# Fitting a minibinder to a site of mixed chemistry

How can one small protein complement a surface that mixes hydrocarbon, charge and exposed backbone? At this site, nonpolar side chains lie near acidic ones, and the surrounding loops carry both positive and negative groups. A binder must cover the nonpolar parts without leaving polar groups short of partners.

The target is N-(5'-phosphoribosyl)anthranilate isomerase from Burkholderiales, and the binder is a 67-residue miniprotein with three helices. All structures and binding effects here are inferred by computation, not observed in experiments.

Target sequence: MRTRVKICGLTREADIAQAIEAGVDAIGLICYAGSKRYVDLARAARLRREVPAFVSVVTLFVNPAPDEVRAVLDHVGPDLLQFHGDESPEDCTRYGHRFMRAFRVGAAGLDSAGAIAAACRPYHEAAGWLFDSYSSGYGGSGLTFDHSLLAEVQADAGSRPLVLAGGLNPDNIAQALALVQPWAVDVSSGVESGPGLKSADKMKEFLKRIKKVDDDLHA

Starting binder: QDYDDLSEDIKRRFEEANERRGADIDFDAEDWRALYVPLRALERRGADPDDETIERAFEIFLSLENQ

This is the structural model for those sequences.
């Protein structure tokens, strides 16, 4: 049982090379101008070309116009779309392309285990459900949200593969994996030296810590 | 520039959201530019954002900043 790893918010070719060397399963390109990690269409296309077979390229959107998504599909060619805003099921499915849907835990209507499970169910066509946070720390744990809020999603056999996100870093990842045991994890700022600037050392340490947890579970 | 000069009313409403959440962000010019993006379509239509729109813009900003 191996935890898959996505590193999001890549903006530089050298950082992509280091993420691949560290052993990621996916990289994320943020196609939303309201992010400090934004890459425009031409930049995303160049970065995409640096990613070899068997590493997935995921493009992230927040409430995009349909023509924006189509332009990315045509000019970047991502393996997976990520919808991180308020996109409806139909907004996600209209392109006929594989996607993940993100849920911001702790936001209005997403502040109980039951509410979160109910919000996810309409997105049954997603290849995965990503759980992120928009709040700072939780309870002194070093985690950004109470992971017990995912309990009903995890108990439901109909749930899509769980991608855990939200403030993950080398220091908290072992605890997060012990609590959630997700299909995959997603990290961005927790392996950076500054917004959109990845740290090779932090990326390597993050992957190493995950491998150790996975190996310990299978020992 | 235009992204750096959000109206004082809109900046105040984002500061209030920051306080309510206990997020303790010291907004710089790049932060204001990011917060403006989801409001841009409303500005083109001459619409003033309601409080729900301000809150959603802030929560998306935090999500992307905090990941």
């Amino acid at each position: 049982m191996r935890t898959r790893v996505k590193i999001c918010g890549l903006t530089r070719e050298a950082d992509i090379a280091q993420a691949i060397e560290a052993g990621v399963d996916a990289i994320g390109l943020i196609c939303y101008a309201g992010s400090k990690r934004y890459v425009d269409l031409a930049r995303a296309a160049r970065l995409r070309r640096e990613v070899p077979a068997f590493v997935s390229v995921v493009t992230l959107f927040v409430n995009p116009a349909p023509d924006e998504v189509r332009a990315v599909l045509d000019h970047v060619g991502p393996d997976l779309l990520q919808f991180h805003g308020d996109e409806s099921p139909e907004d996600c499915t209209r392109y006929g392309h594989r996607f993940m849907r993100a849920f911001r835990v702790g936001a209005a209507g997403l502040d109980s285990a039951g509410a979160i499970a109910a919000a996810c169910r309409p997105y049954h066509e997603a290849a995965g459900w990503l759980f992120d946070s928009y709040s700072s720390g939780y309870g002194g744990s070093g985690l950004t949200f109470d992971h017990s809020l995912l309990a009903e999603v995890q108990a439901d056999a109909g749930s899509r593969p769980l991608v855990l996100a939200g403030g993950l870093n080398p220091d908290n990842i072992a605890q997060a994996l012990a609590l959630v045991q997700p299909w995959a994890v997603d990290v961005s700022s927790g392996v950076e030296s500054g917004p959109g600037l990845k740290s090779a050392d932090k990326m390597k340490e993050f992957l190493k810590r995950i491998k150790k947890v996975d190996d310990d579970l299978h020992a | 520039q235009d992204y750096d000069d959000l109206s004082e009313d809109i900046k105040r409403r984002f500061e209030e959201a920051n306080e309510r959440r206990g997020a303790d962000i010291d907004f710089d010019a790049e932060d204001w530019r990011a917060l403006y993006v989801p409001l841009r379509a409303l500005e083109r239509r001459g619409a003033d954002p309601d409080d729900e729109t301000i809150e959603r813009a802030f929560e998306i900003f935090l999500s992307l900043e905090n990941q």

Each mutant is made from, and compared with, the best design so far, called the reference. Edited positions always belong to the binder.

## 1. Glu65→Asp and Gln67→Glu

Glu65, in the third helix, forms a salt bridge with target Lys36. The terminal Gln67 rests against target Ser188 and shares a backbone hydrogen bond with target Ser189.

Predicted affinity is much lower, and the starting design remains the reference. The mutant has no reliable pose, so its contacts cannot be read. A shorter acid might miss the lysine, or the added charge might be unwelcome, but both ideas are conjecture.

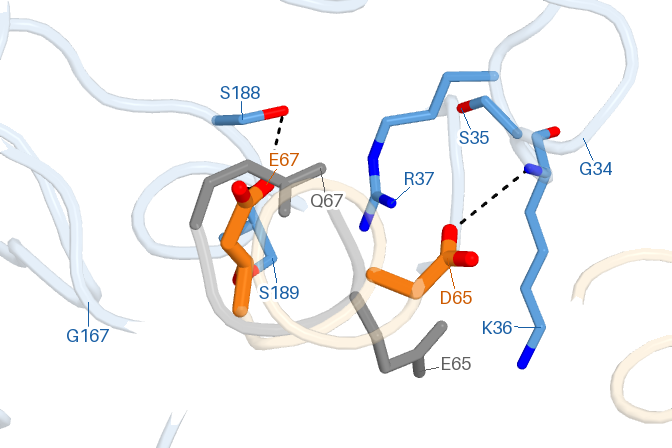
Gln67→Glu and Glu65→Asp near target Lys36, Ser188 and Ser189, with old side chains gray, new ones orange and target residues blue. Each close-up shows one of several predicted models, with close polar atoms joined by dashes; the text goes by what most predictions agree on, which may be fewer bonds.

## 2. Ala34→Arg and Gln67→Tyr

Ala34, in the second helix, only grazes target Gly34. Gln67 lies by target Ser188 and Ser189.

The modelled interaction gets stronger, and this mutant becomes the reference. The pose shifts. Tyr67 packs against target Cys8, Ile30, Leu60 and His84 and hydrogen-bonds to target Asp186, while its backbone bonds to target Ser35 and Arg37. A ring with a hydroxyl plausibly suits this partly nonpolar, partly acidic pocket. Arg34 hydrogen-bonds to the backbone of target Gly34, despite the like charge of target Lys36 nearby.

Elsewhere, binder Arg45 gains contacts with target Asn63, Asp86 and Asp91, while binder Asp31 loses its salt bridge to target Lys36. Neither edit can be credited alone.

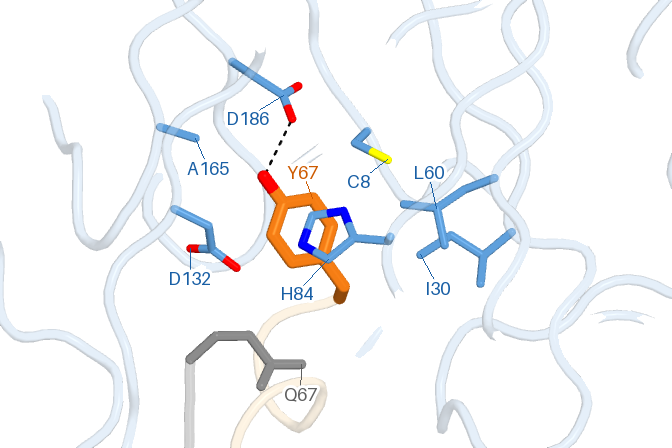
Gln67→Tyr among target Cys8, Ile30, Leu60, His84 and Asp186, with the old binder laid onto the new pose.

## 3. Tyr36→Ala and Leu64→Phe

Tyr36, in the second helix, has no lasting target contact. Leu64, in the third, packs against target Tyr32, Val62 and His84.

Computed binding goes up, and both edits are carried forward. Phe64 keeps those partners and also reaches target Leu60, so the larger ring may fill this largely nonpolar patch more fully. Ala36 remains out of contact, though it could contribute indirectly.

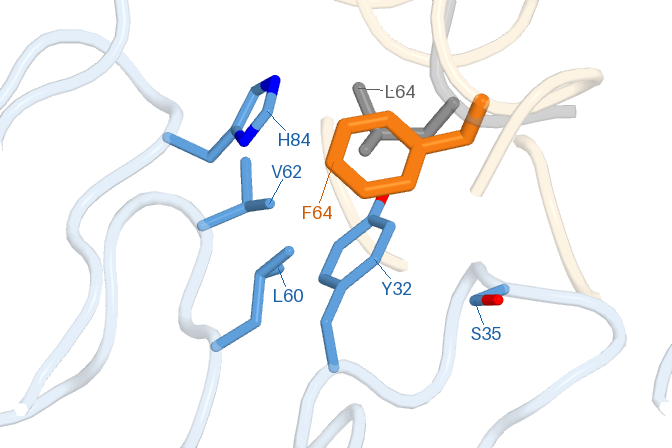
Leu64→Phe beside target Tyr32, Leu60, Val62 and His84.

## 4. Arg45→Glu and Glu59→Pro

Arg45, in the second helix, lies against target Asn63, hydrogen-bonds to the backbone of target Asp86 and forms a salt bridge with target Asp91. Glu59, in the third, packs against and hydrogen-bonds to target Tyr134.

This mutant is far inferior by the score and is dropped. Glu45 holds no steady contact, as expected of an acid facing acids. Pro59 still touches the tyrosine but loses the hydrogen bond, and proline can also distort a helix. Either edit could be responsible.

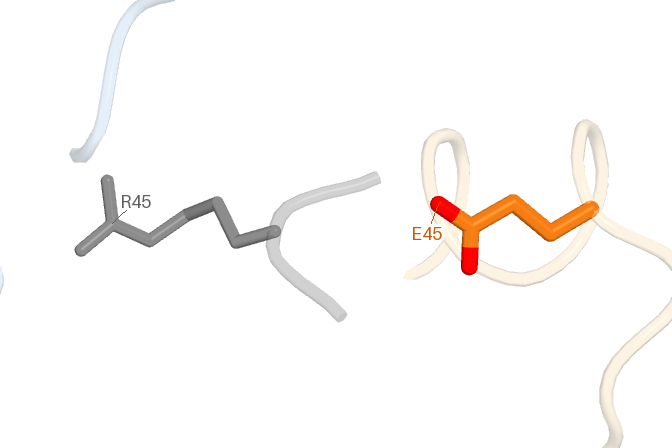
Arg45→Glu, with the old binder laid onto the new pose and no target residue near enough to draw.

## 5. Arg45→Ala and Ile60→Leu

Arg45 engages target Asn63, Asp86 and Asp91. Ile60, in the third helix, packs against target Val62.

Computed binding goes down sharply, so the reference stays. Ala45 loses the arginine's contacts, and Leu60 only brushes target Asn63, Asp86 and Arg104. Alanine brings no repelling charge, which suggests that losing the arginine is costly in itself, although the altered packing at position 60 could also explain the drop.

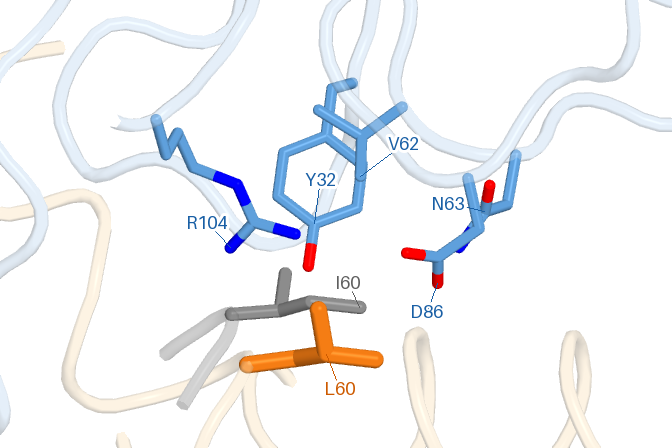
Ile60→Leu near target Tyr32, Val62, Asn63, Asp86 and Arg104.

## 6. Arg34→Ala and Tyr67→Gln

These edits restore the starting residues. Arg34 bonds to the backbone of target Gly34, and Tyr67 occupies the pocket lined by target Cys8, Ile30, Leu60, His84, Asp132 and Asp186.

The modelled interaction gets weaker, and the reference keeps its arginine and tyrosine. Ala34 still touches the glycine, without the hydrogen bond. Gln67 finds polar partners in target Asp132 and Ser189 but gives up the nonpolar packing, a likely cost. This agrees with mutant 2, again without separating the edits.

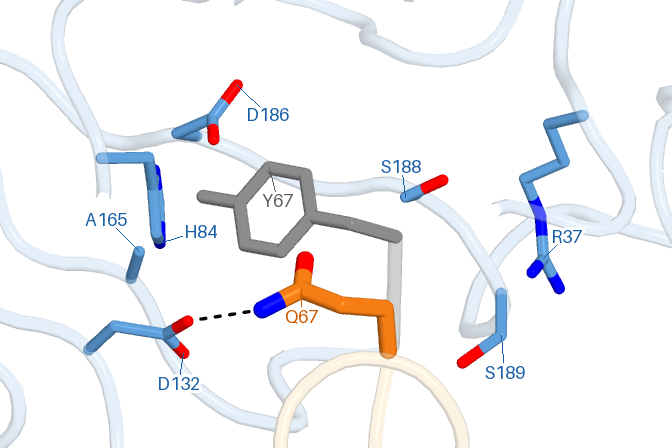
Tyr67→Gln near target His84, Asp132, Asp186 and Ser189.

## 7. Asp4→Ala

Asp4 sits in the binder's N-terminal loop and has no persistent target partner.

Predicted affinity is essentially unchanged, and the edit is not kept. Ala4 has no partner either, so this charge seems to matter little.

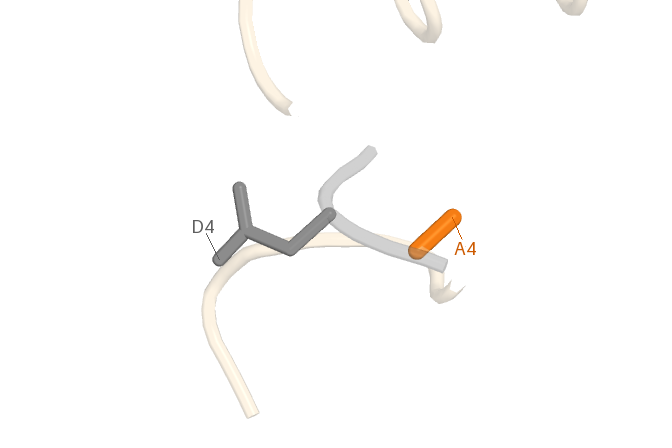
Asp4→Ala, with no target residue near enough to draw.

## 8. Pro38→Ala

Pro38 lies within the second helix and makes only glancing contact with target Tyr32.

The mutant is superior by the score and becomes the reference. Ala38 touches the tyrosine just as lightly, but binder Ile60 now packs against it. Alanine restores a backbone hydrogen-bond donor and favors helices, so it may let the binder settle better. This single edit earns the credit, though the mechanism is an inference.

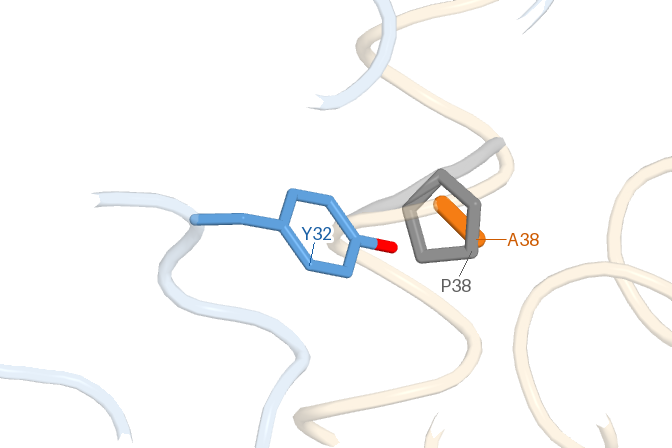
Pro38→Ala beside target Tyr32.

## 9. Asp5→Gly

Asp5, also in the N-terminal loop, makes no steady contact with the target.

Computed binding stays level, and the reference is retained. Gly5 is likewise out of contact, which probably explains why extra flexibility is tolerated here.

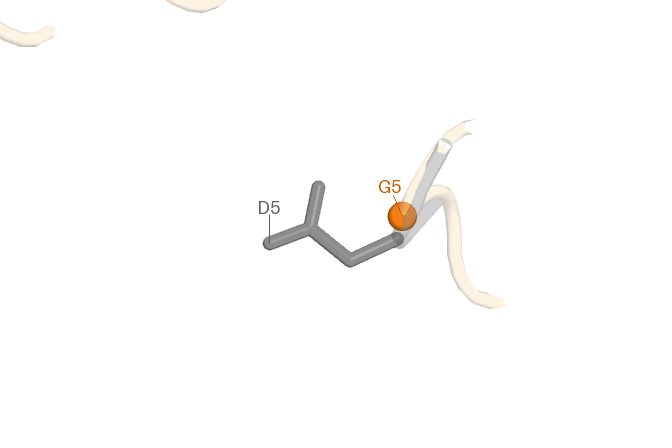
Asp5→Gly, with no target residue close enough to show.

## 10. Ile60→Met and Leu62→Trp

In the third helix, Ile60 packs against target Tyr32 and Val62, while Leu62 just brushes target Ser135.

Predicted affinity is far lower, and both edits are discarded. Met60 keeps target Val62 but trades Tyr32 for Arg104. Trp62 packs along target Ser136, Gly137 and Tyr138 and hydrogen-bonds to that loop's backbone, while binder Arg45 stops packing against target Asp86. The new contacts do not explain the drop. Isoleucine's shape may matter, or the tryptophan may constrain the loop unfavorably.

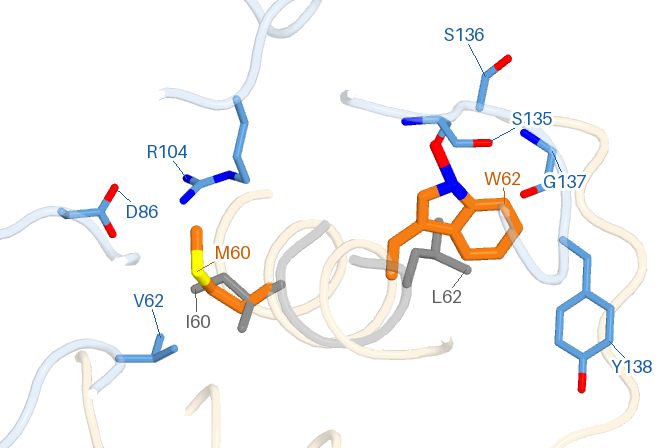
Ile60→Met and Leu62→Trp near target Val62, Arg104 and the loop from Ser135 to Tyr138.

## 11. Lys11→Gln

Lys11, in the first helix, has no lasting contact with the target.

The modelled interaction is about as strong as before, so the reference stands. Gln11 also stays clear of the target, consistent with a position outside the interface.

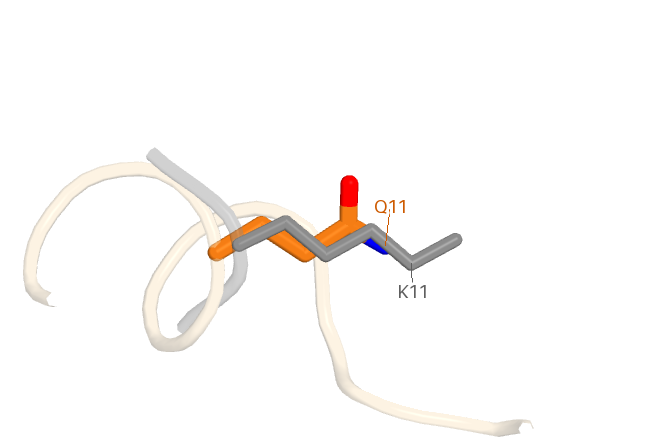
Lys11→Gln, with no target residue in drawing range.

## 12. Leu42→Ala and Arg45→Trp

Leu42, in the second helix, lightly touches target Asn63 and Asp86. Arg45 packs against both, bonds to the backbone of the aspartate and pairs with target Asp91.

The modelled interaction gets much weaker, and the mutant is set aside. Neither new residue keeps a steady contact. Tryptophan offers bulk but no positive charge. Glutamate, alanine and tryptophan at position 45 all accompany large losses, which points to the arginine, although each comes with another edit.

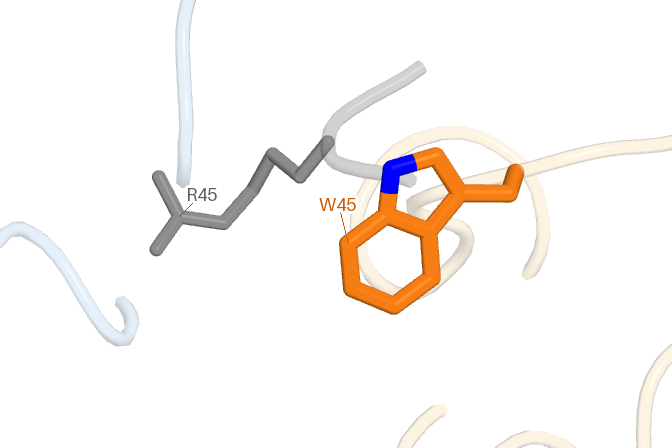
Arg45→Trp, with the old binder laid onto the new pose and no target residue close enough to show.

## 13. Arg33→Ile and Leu42→Arg

Arg33, in the second helix, hydrogen-bonds to the backbone of target Ala33. Leu42 grazes target Asn63 and Asp86.

Computed binding goes down steeply, leaving the reference in place. Ile33 loses the hydrogen bond. Arg42 forms a salt bridge with target Asp86, but binder Arg45 loses its contacts with that residue and with target Asn63. The neighboring arginines may compete, so a new salt bridge need not be a net gain. The loss at position 33 may also contribute.

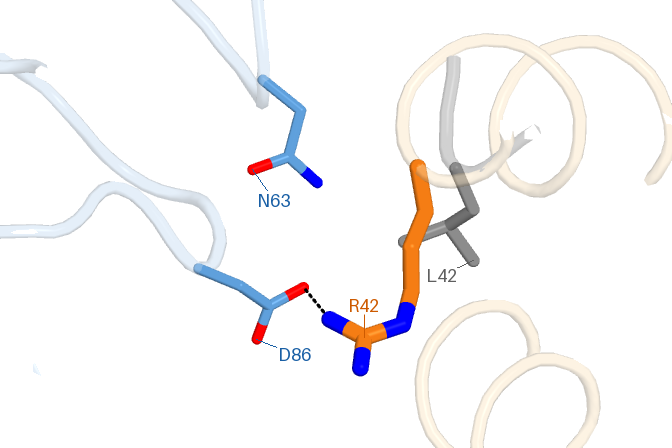
Leu42→Arg beside target Asn63 and Asp86.

## 14. Ala29→Asp and Glu55→Asp

Neither Ala29, in the second helix, nor Glu55, in the third, has a steady target partner.

The mutant ties with the reference by the score and is not adopted. Both aspartates remain out of contact, presumably leaving the interface undisturbed.

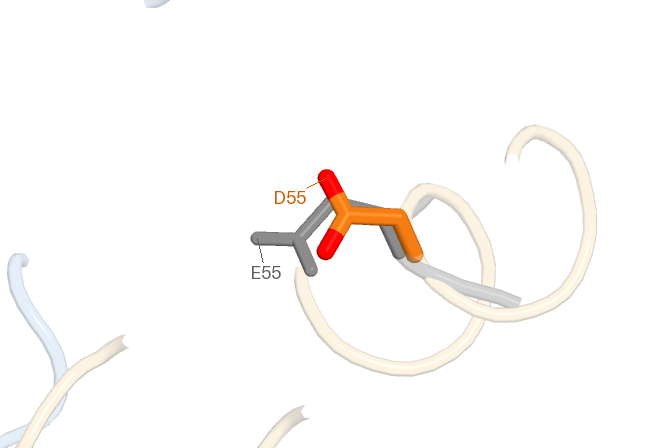
Glu55→Asp, with no target residue near enough to draw.

## 15. Leu62→Ala and Phe64→Met

Leu62 skims target Ser135, while Phe64 packs against target Tyr32, Ser35, Leu60, Val62 and His84.

Predicted affinity hardly moves, and the reference is kept. Ala62 still skims the serine. Met64 retains only target Tyr32 and Val62. Binder Ile60 loses target Tyr32, and binder Ser63 gains a hydrogen bond to target Arg104, which may compensate. In this combination a ring at position 64 appears dispensable, which tempers our reading of mutant 3.

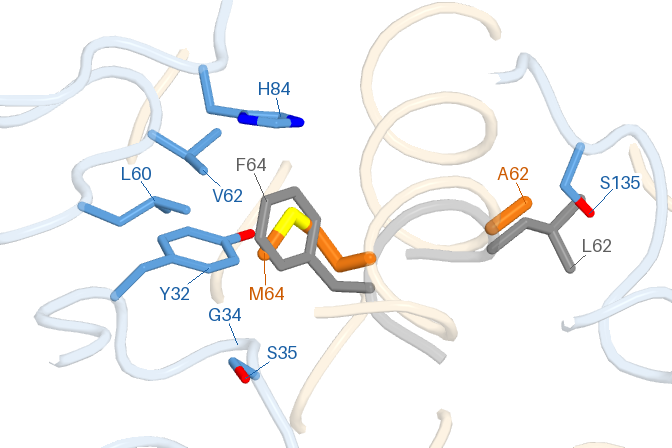
Phe64→Met and Leu62→Ala near target Tyr32, Leu60, Val62, His84 and Ser135.

## What this target wants from a binder

The best design is mutant 8, which carries Ala34→Arg, Tyr36→Ala, Pro38→Ala, Leu64→Phe and Gln67→Tyr. Its predicted affinity is much higher than that of the starting design, and its interface is modelled with confidence.

Final binder: QDYDDLSEDIKRRFEEANERRGADIDFDAEDWRRLAVALRALERRGADPDDETIERAFEIFLSFENY

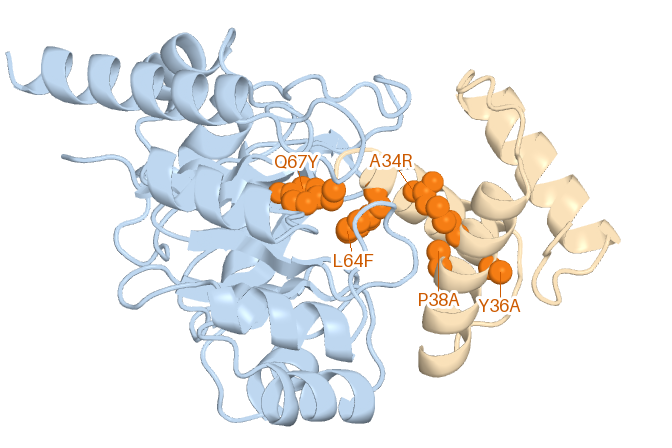
The final complex, with the target pale blue, the binder pale orange and side chains that differ from the start as orange spheres.

The predictions favor a nonpolar center with polar anchors. Binder Tyr67 supplies a ring for the pocket around target Cys8, Ile30 and Leu60, and a hydrogen bond to target Asp186. Binder Ile60 and a large hydrophobic residue at position 64, phenylalanine or possibly methionine, cover target Tyr32 and Val62.

Around this center, they favor binder Arg45 facing target Asp86 and Asp91, and binder Arg33 and Arg34 donating hydrogen bonds to the backbone of target Ala33 and Gly34. Binder Glu59 pairs with target Tyr134, and binder Glu65 with target Lys36. These preferences come from paired edits, so each is provisional. The one isolated gain is alanine in place of proline at binder position 38, while the edits at positions 4, 5, 11, 29 and 55 make little difference.

The predictions argue against removing Arg45, crowding it with an arginine at position 42, replacing Ile60, putting proline in the contacting helices, or combining Asp65 with Glu67. They favor added bulk or charge only where existing contacts can survive it.